Interviewer: The target is an ANTAR domain-containing protein from Streptosporangiaceae, possibly just one domain of it: MLSKPENAEFIASARGQLASGVALDDILLAMKETGFTPIDCIRAIIDLTGRPLAEAQATLIHSPAWAHLDT

The starting binder is a nanobody, numbered sequentially along its chain: QVQLQESGGGLVAAGGSLRLSCAASGNTSNIKVMGWYRQAPGKERELVASIYRVGITNYADSVKGRFTISRDNAKNTVYLAMASLKPEDTAVYYCAATSRAGRGKMPYRVSDMEYWGQGTQVTVSS

Here is the predicted structure of the unmutated complex.
Amino acid sequence: MLSKPENAEFIASARGQLASGVALDDILLAMKETGFTPIDCIRAIIDLTGRPLAEAQATLIHSPAWAHLDT
Amino acid sequence: QVQLQESGGGLVAAGGSLRLSCAASGNTSNIKVMGWYRQAPGKERELVASIYRVGITNYADSVKGRFTISRDNAKNTVYLAMASLKPEDTAVYYCAATSRAGRGKMPYRVSDMEYWGQGTQVTVSS
């Protein structure tokens, strides 16, 4: 499932919040609470941070919100 | 339970501005999203703007660039600054809040919201 258009607005707003000092882990929690899939979260991490795929996957599973996916 | 109290509605000339407020009280610690919805006569209630507790915002296309949602976490209050108002913005505006996780839908639908205010009338005259 590819990103939905409404996710793009969320990510654009999240980029502004990161720039103003909101921690990435807080953004990842908001994504989980909003119902993002893990795949869409990984794509968002790549978009927001510029990290390559492997690092984005690691970022997700090491975050408090998503650590339960570490399988 | 959560109680929501809107204020700030009224009559304003086209091109004018209004600021709505919504104060939340009660058991608010689990509220994830608050927002403003509106309903014109004969139409479905629709999202205007929503804000997450981390400050992430979402707007209906029809209000982008004219309306700004914000929050004051210390007061558990959400605001809607409305500028460049048009007659088609005329509606009852409702504050809503939810502790529920989204179901992969963004922005949050009317059916995802748990708590609603009584509504405040905004009328924009030409």
């Amino acid at each position: 499932m590819l990103s939905k258009p409404e996710n793009a607005e969320f990510i654009a707003s999240a980029r502004g919040q990161l720039a103003s000092g909101v921690a990435l882990d807080d953004i990842l929690l908001a994504m989980k609470e909003t119902g993002f899939t893990p795949i869409d979260c990984i794509r968002a991490i790549i978009d927001l941070t510029g990290r390559p795929l492997a690092e984005a996957q690691a970022t997700l599973i090491h975050s408090p919100a998503w650590a339960h996916l570490d399988t | 339970q959560v109680q929501l109290q809107e204020s700030g509605g009224g009559l304003v000339a086209a091109g004018g501005s209004l600021r709505l407020s919504c104060a939340a009280s009660g058991n608010t610690s689990n509220i994830k999203v608050m927002g403003w919805y509106r309903q014109a006569p004969g139409k479905e209630r629709e999202l205007v703007a929503s804000i997450y507790r981390v400050g992430i915002t979402n707007y209906a296309d029809s209000v982008k660039g004219r309306f700004t949602i914000s929050r004051d976490n210390a007061k558990n209050t959400v605001y809607l600054a409305m500028a460049s108002l048009k007659p088609e913005d005329t509606a009852v505006y409702y504050c809503a809040a939810t502790s529920r996780a989204g179901r992969g839908k963004m922005p949050y639908r009317v059916s995802d919201m748990e708590y609603w205010g009584q509504g405040t009338q905004v009328t924009v005259s030409s």

How does it sit on the target?

Designer: It has no reliably predicted placement. All the structures and binding outcomes here are computed, not measured.

Interviewer: The first trial swaps A101F in the binder's CDR3 loop, where the alanine has no established contacts. Does that hurt or help binding?

Designer: It hurts, by the prediction. The complex remains uncertain, so there are no contacts to explain why. The starting design stays the running best.

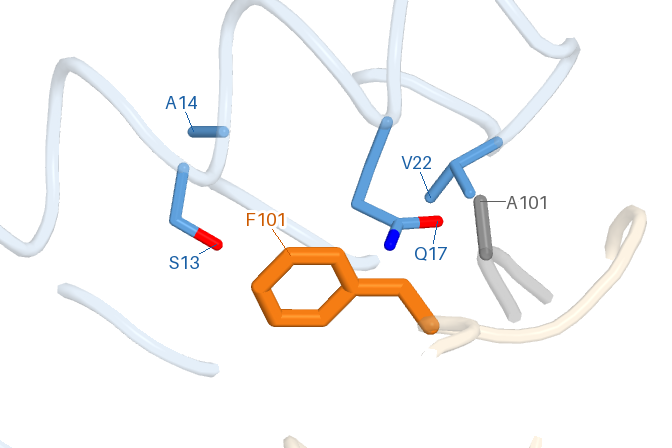
A101F near target S13, A14, Q17 and V22, with the old binder overlaid on the new pose; the old side chain is gray, the new one orange and target residues blue. Dashes in these pictures mark polar contacts in a single prediction; the description keeps to bonds found in a majority of the models.

Interviewer: Take N58S in CDR2, another residue without a known partner. Does it damage binding?

Designer: It doesn't; predicted binding improves, and this becomes the running best. The binder now has a credible placement, with S58 hydrogen bonding to E9 on a target helix. Serine's short side chain probably puts its hydroxyl at a good distance from that carboxylate.

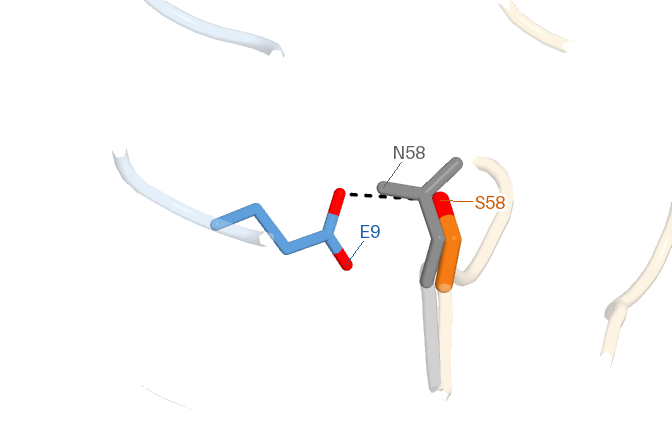
N58S beside target E9.

Interviewer: Y52, also in CDR2, rests against target T34. Does Y52S improve binding?

Designer: No, predicted binding gets much worse, and the placement becomes uncertain. Serine likely leaves a gap where the ring met the target.

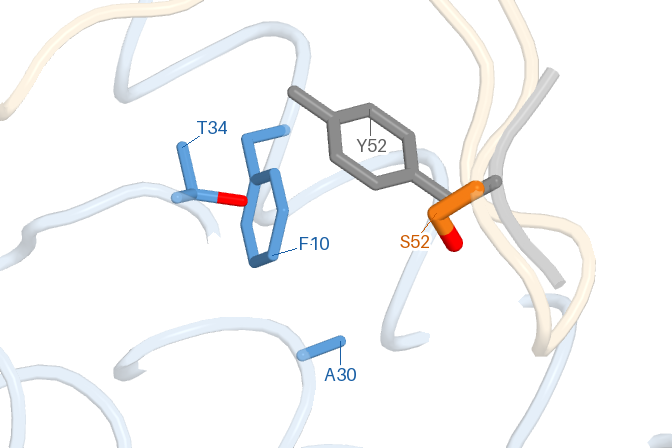
Y52S with target F10, A30 and T34.

Interviewer: I56 in CDR2 packs against target F10, S13 and A14. Would I56Y count as affinity-maturing?

Designer: No, it sharply erodes predicted affinity, and no dependable pose emerges. Isoleucine suits that largely nonpolar helical patch, and tyrosine may be too bulky for it.

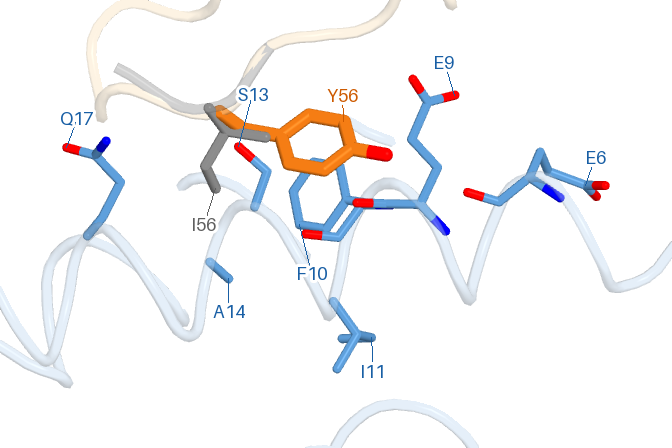
I56Y overlaid on the earlier design's pose, with target E6, E9, F10, I11, S13, A14 and Q17.

Interviewer: Binder A101 now grazes target E33. Would binding be better or worse after A101K?

Designer: Neither; it is expected to be similar, so alanine stays. The lysine lies against target E33 and G35, but forms no salt bridge despite the nearby acid. The extra contact may only offset the cost of restraining a flexible chain.

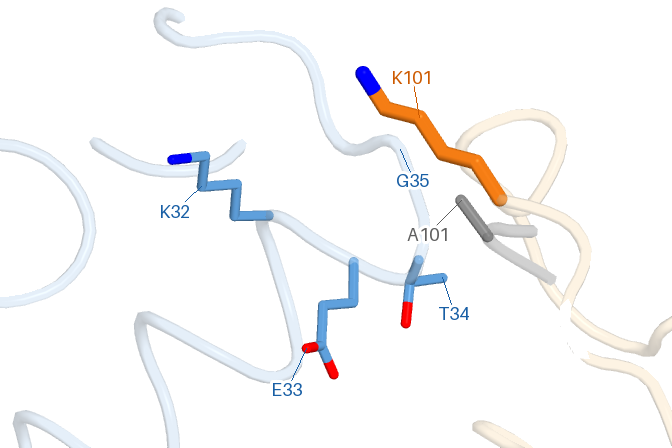
A101K with target K32, E33, T34 and G35.

Interviewer: Back to binder I56, on target F10, S13 and A14. Does I56L hurt or help?

Designer: It hurts badly in the prediction, leaving no clear placement. Leucine matches isoleucine in size and greasiness but branches farther from the backbone, so shape seems to matter here.

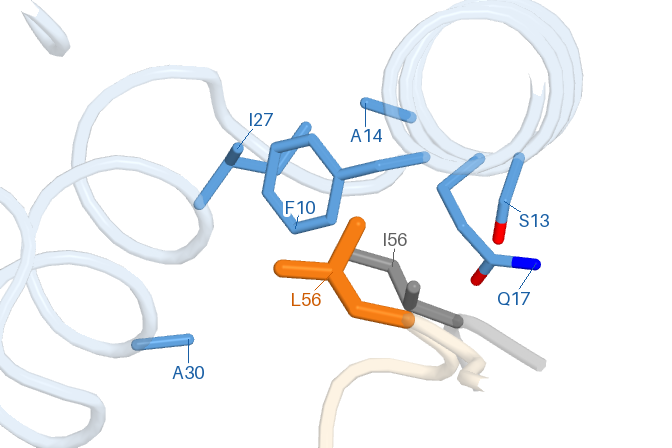
I56L with target F10, S13, A14, Q17, I27 and A30.

Interviewer: And does I56F, replacing the same isoleucine on that patch, damage binding?

Designer: It does; modelled binding suffers greatly, and the pose is again unresolved. Phenylalanine lacks tyrosine's hydroxyl, so that group alone can't explain the tyrosine result. A flat ring probably fits poorly, even with target F10 nearby.

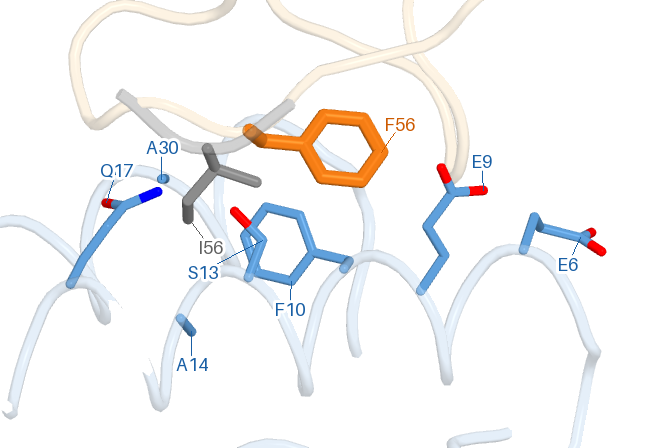
I56F with target E6, E9, F10, S13, A14, Q17 and A30.

Interviewer: Binder Y52 still leans on target T34. Does Y52H improve binding?

Designer: Yes, predicted binding improves by a large margin, and the new running best carries N58S and Y52H. The histidine packs against target A30 and hydrogen bonds to E33 on the same helix. It keeps a ring, which serine lacks, and being smaller than tyrosine it seems to bring a nitrogen within easy reach of the glutamate.

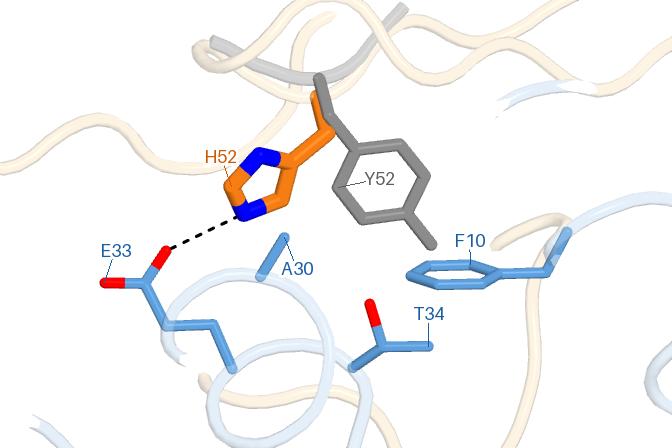
Y52H with target F10, A30, E33 and T34.

Interviewer: Binder S58 hydrogen bonds to target E9. Is S58Y an affinity-maturing swap?

Designer: No, computed affinity falls. Tyrosine lies against E9 without that hydrogen bond. Elsewhere, binder K64 gains a salt bridge to E9, binder T57 hydrogen bonds to target S13, and binder I56 trades contact with S13 for target I27. These gains apparently don't make up for losing a short, well-placed hydroxyl.

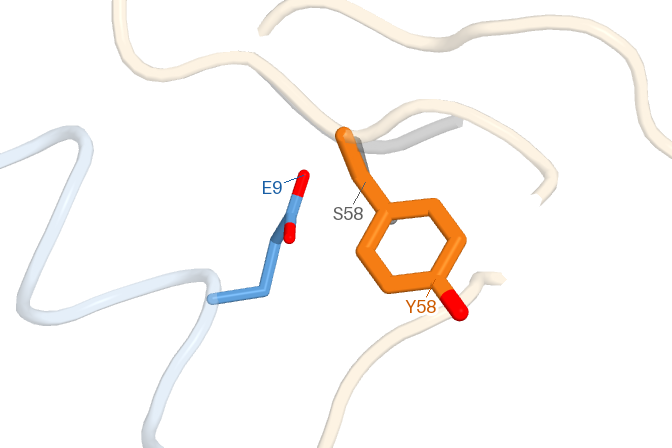
S58Y beside target E9.

Interviewer: Binder H52 touches target A30 and bonds to E33. Would the binder do better or worse after H52R?

Designer: Much worse, the prediction says, with no trustworthy pose. Arginine could in principle pair with glutamate, but it is probably too long and flexible for a spot that suits a compact ring.

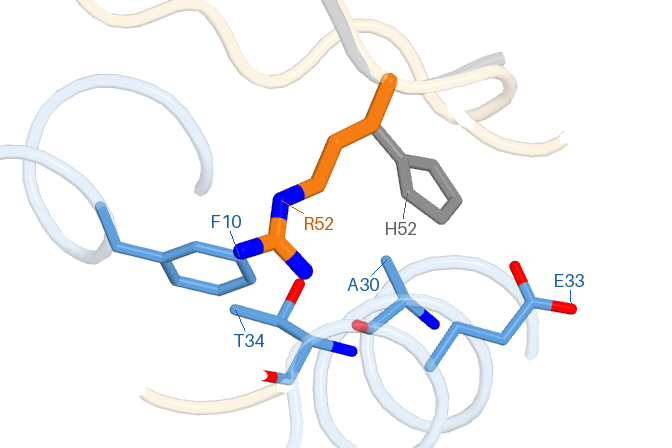
H52R overlaid on the earlier design's pose, with target F10, A30, E33 and T34.

Interviewer: In CDR3, G102 makes a backbone-to-backbone hydrogen bond with target E33. Does G102S hurt or help?

Designer: It hurts predicted binding. The backbone bond survives, and serine adds packing on target T34. Binder Y108 shifts its hydrogen bond from the backbone of E33 to T34, while binder T57 gains one to target S13. The contacts don't clearly explain the loss; the loop may need glycine's freedom to bend.

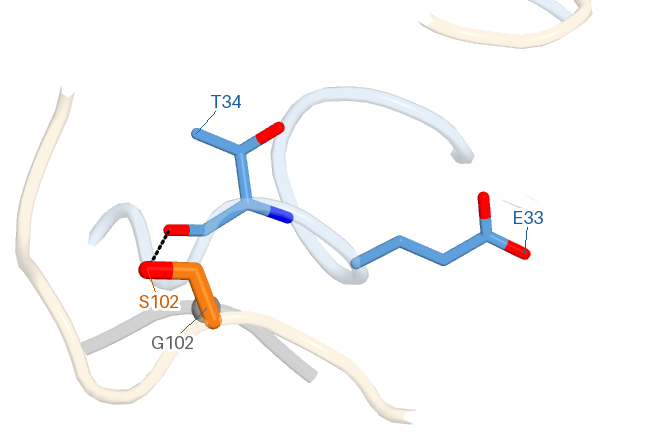
G102S with target E33 and T34.

Interviewer: In this running best, I56 still sits on target F10, S13 and A14. Does I56H damage binding?

Designer: It does; binding is predicted to suffer severely, and the placement becomes unreliable. Histidine is flat and polar, likely a poor substitute for a branched hydrocarbon.

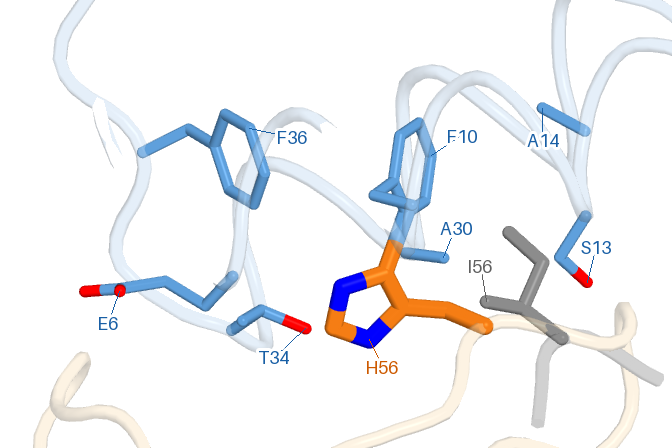
I56H with target E6, F10, S13, A14, A30, T34 and F36.

Interviewer: I56Y comes up again, replacing the same contacts, now with H52 in the binder. Does it improve binding?

Designer: No, it makes computed binding far worse, with no settled pose. The improvement at position 52 apparently creates no tolerance for a large ring here.

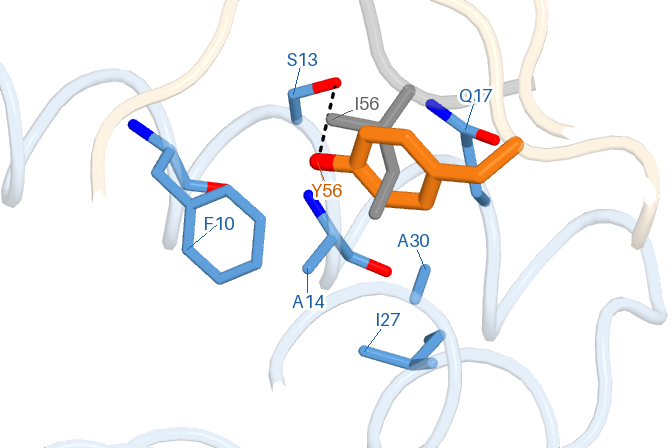
I56Y with target F10, S13, A14, Q17, I27 and A30.

Interviewer: Would I56N, putting a small amide on that same patch, mature affinity?

Designer: No, predicted affinity drops steeply and the binder again lacks a clear placement. Bulk can't be the whole story, then. Asparagine probably supplies neither the shape nor the nonpolar surface of isoleucine.

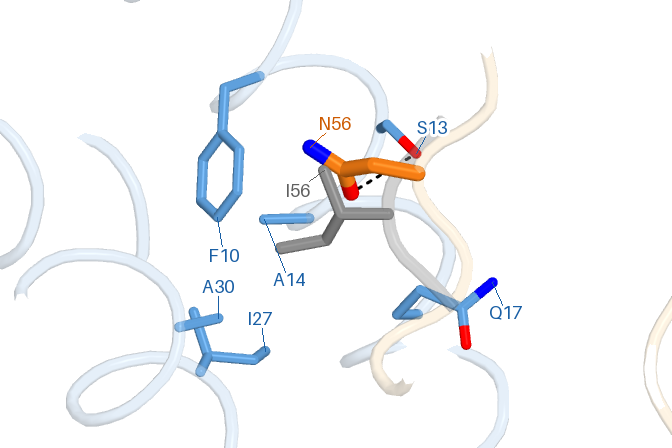
I56N with target F10, S13, A14, Q17, I27 and A30.

Interviewer: R103 in CDR3 only brushes target T34. Is binding better or worse after R103N?

Designer: Neither; the modelled binding is about the same, and arginine stays. Asparagine makes equally faint contact with T34, suggesting that this side chain contributes little.

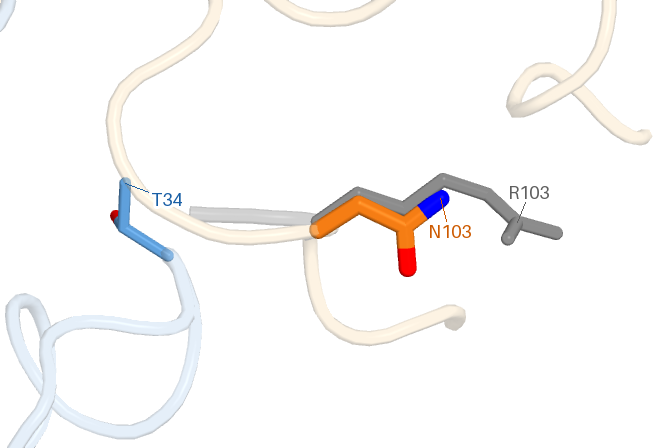
R103N beside target T34.

Interviewer: Its neighbor G104 hydrogen bonds to target T34, backbone to backbone. Does G104E hurt or help?

Designer: It hurts predicted binding a great deal. That bond disappears, and the glutamate only skims target T34, G35 and T37. Binder I56 gains contact with target I27, and binder T57 a hydrogen bond to S13, without rescuing it. A side chain here may keep the loop from approaching the helix end, and a negative charge near target E33 could add to the cost.

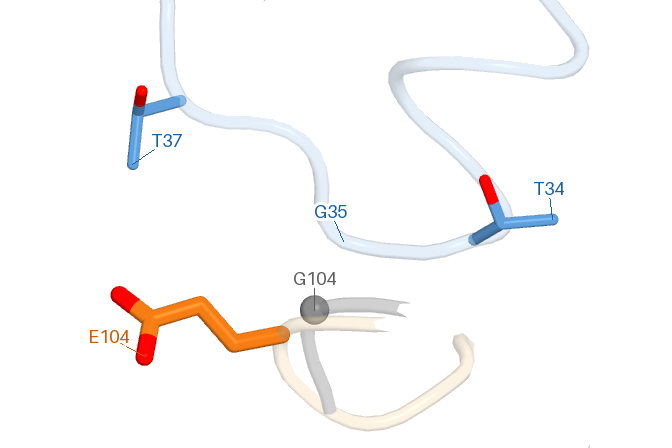
G104E with target T34, G35 and T37.

Interviewer: Binder A101 now packs against target E33. With S58 and H52 in place, does A101F damage binding?

Designer: It doesn't; predicted binding improves, making this the running best. The ring lies against target K32 and E33, probably covering the hydrocarbon stretches of their side chains. Binder M106 gains packing on target T34, and binder T57 hydrogen bonds to target S13, which I56 stops touching. The same swap fares worse in the starting design, so its benefit seems to depend on CDR2 already holding the binder in position.

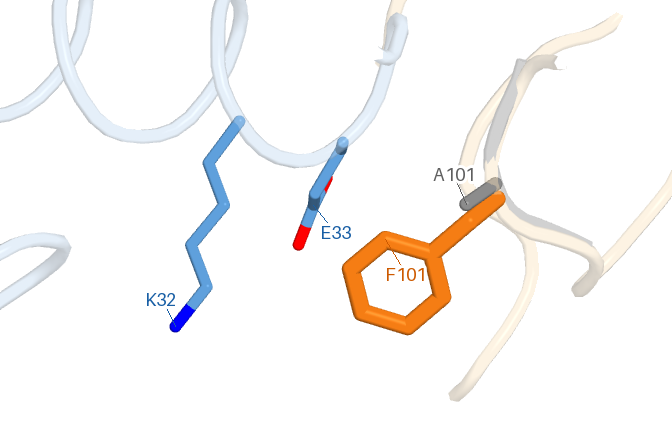
A101F with target K32 and E33.

Interviewer: Which design comes out best overall?

Designer: The one carrying N58S, Y52H and A101F: QVQLQESGGGLVAAGGSLRLSCAASGNTSNIKVMGWYRQAPGKERELVASIHRVGITSYADSVKGRFTISRDNAKNTVYLAMASLKPEDTAVYYCAATSRFGRGKMPYRVSDMEYWGQGTQVTVSS

It is predicted to bind far better than the start, though the modelled interface is only moderately certain.

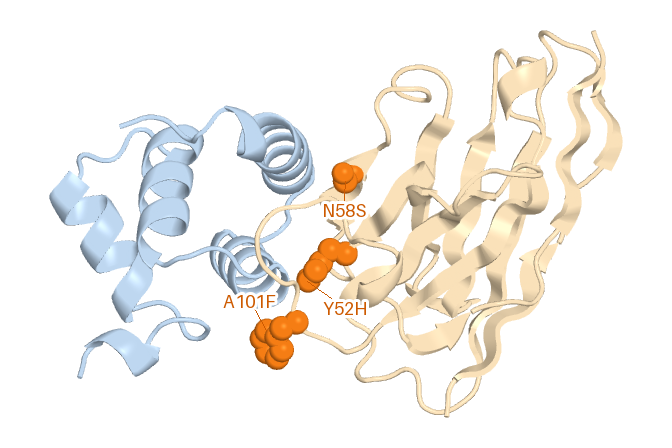
The whole final complex, with the target pale blue, the binder pale orange and the side chains that differ from the start as orange spheres.

Interviewer: So what does this target want from a binder?

Designer: The predictions favor a CDR2 that spans two helical stretches of the target. On one, binder I56 packs against F10 and A14, and S58 offers a small hydroxyl to E9. The binder's G55, T57 and Y59 add backbone hydrogen bonds to target Q17, S13 and E9, respectively. On the other, position 52 does best with a compact, hydrogen-bonding ring, histidine, against target A30 and E33. Binder R53 also forms a salt bridge with E33, and V54 rests on target D26, though no trial tests those two.

In CDR3, the predictions favor glycines at 102 and 104, bonding to the backbone of target E33 and T34, supported by the binder's M106 and Y108. Phenylalanine suits 101 once CDR2 is anchored, while 103 appears tolerant.

They argue against replacing isoleucine 56, even with leucine, against serine or arginine at 52, against a bulky ring at 58, and against adding side chains to those glycines. Extra contacts or a tempting opposite charge seem to count for less than a close fit.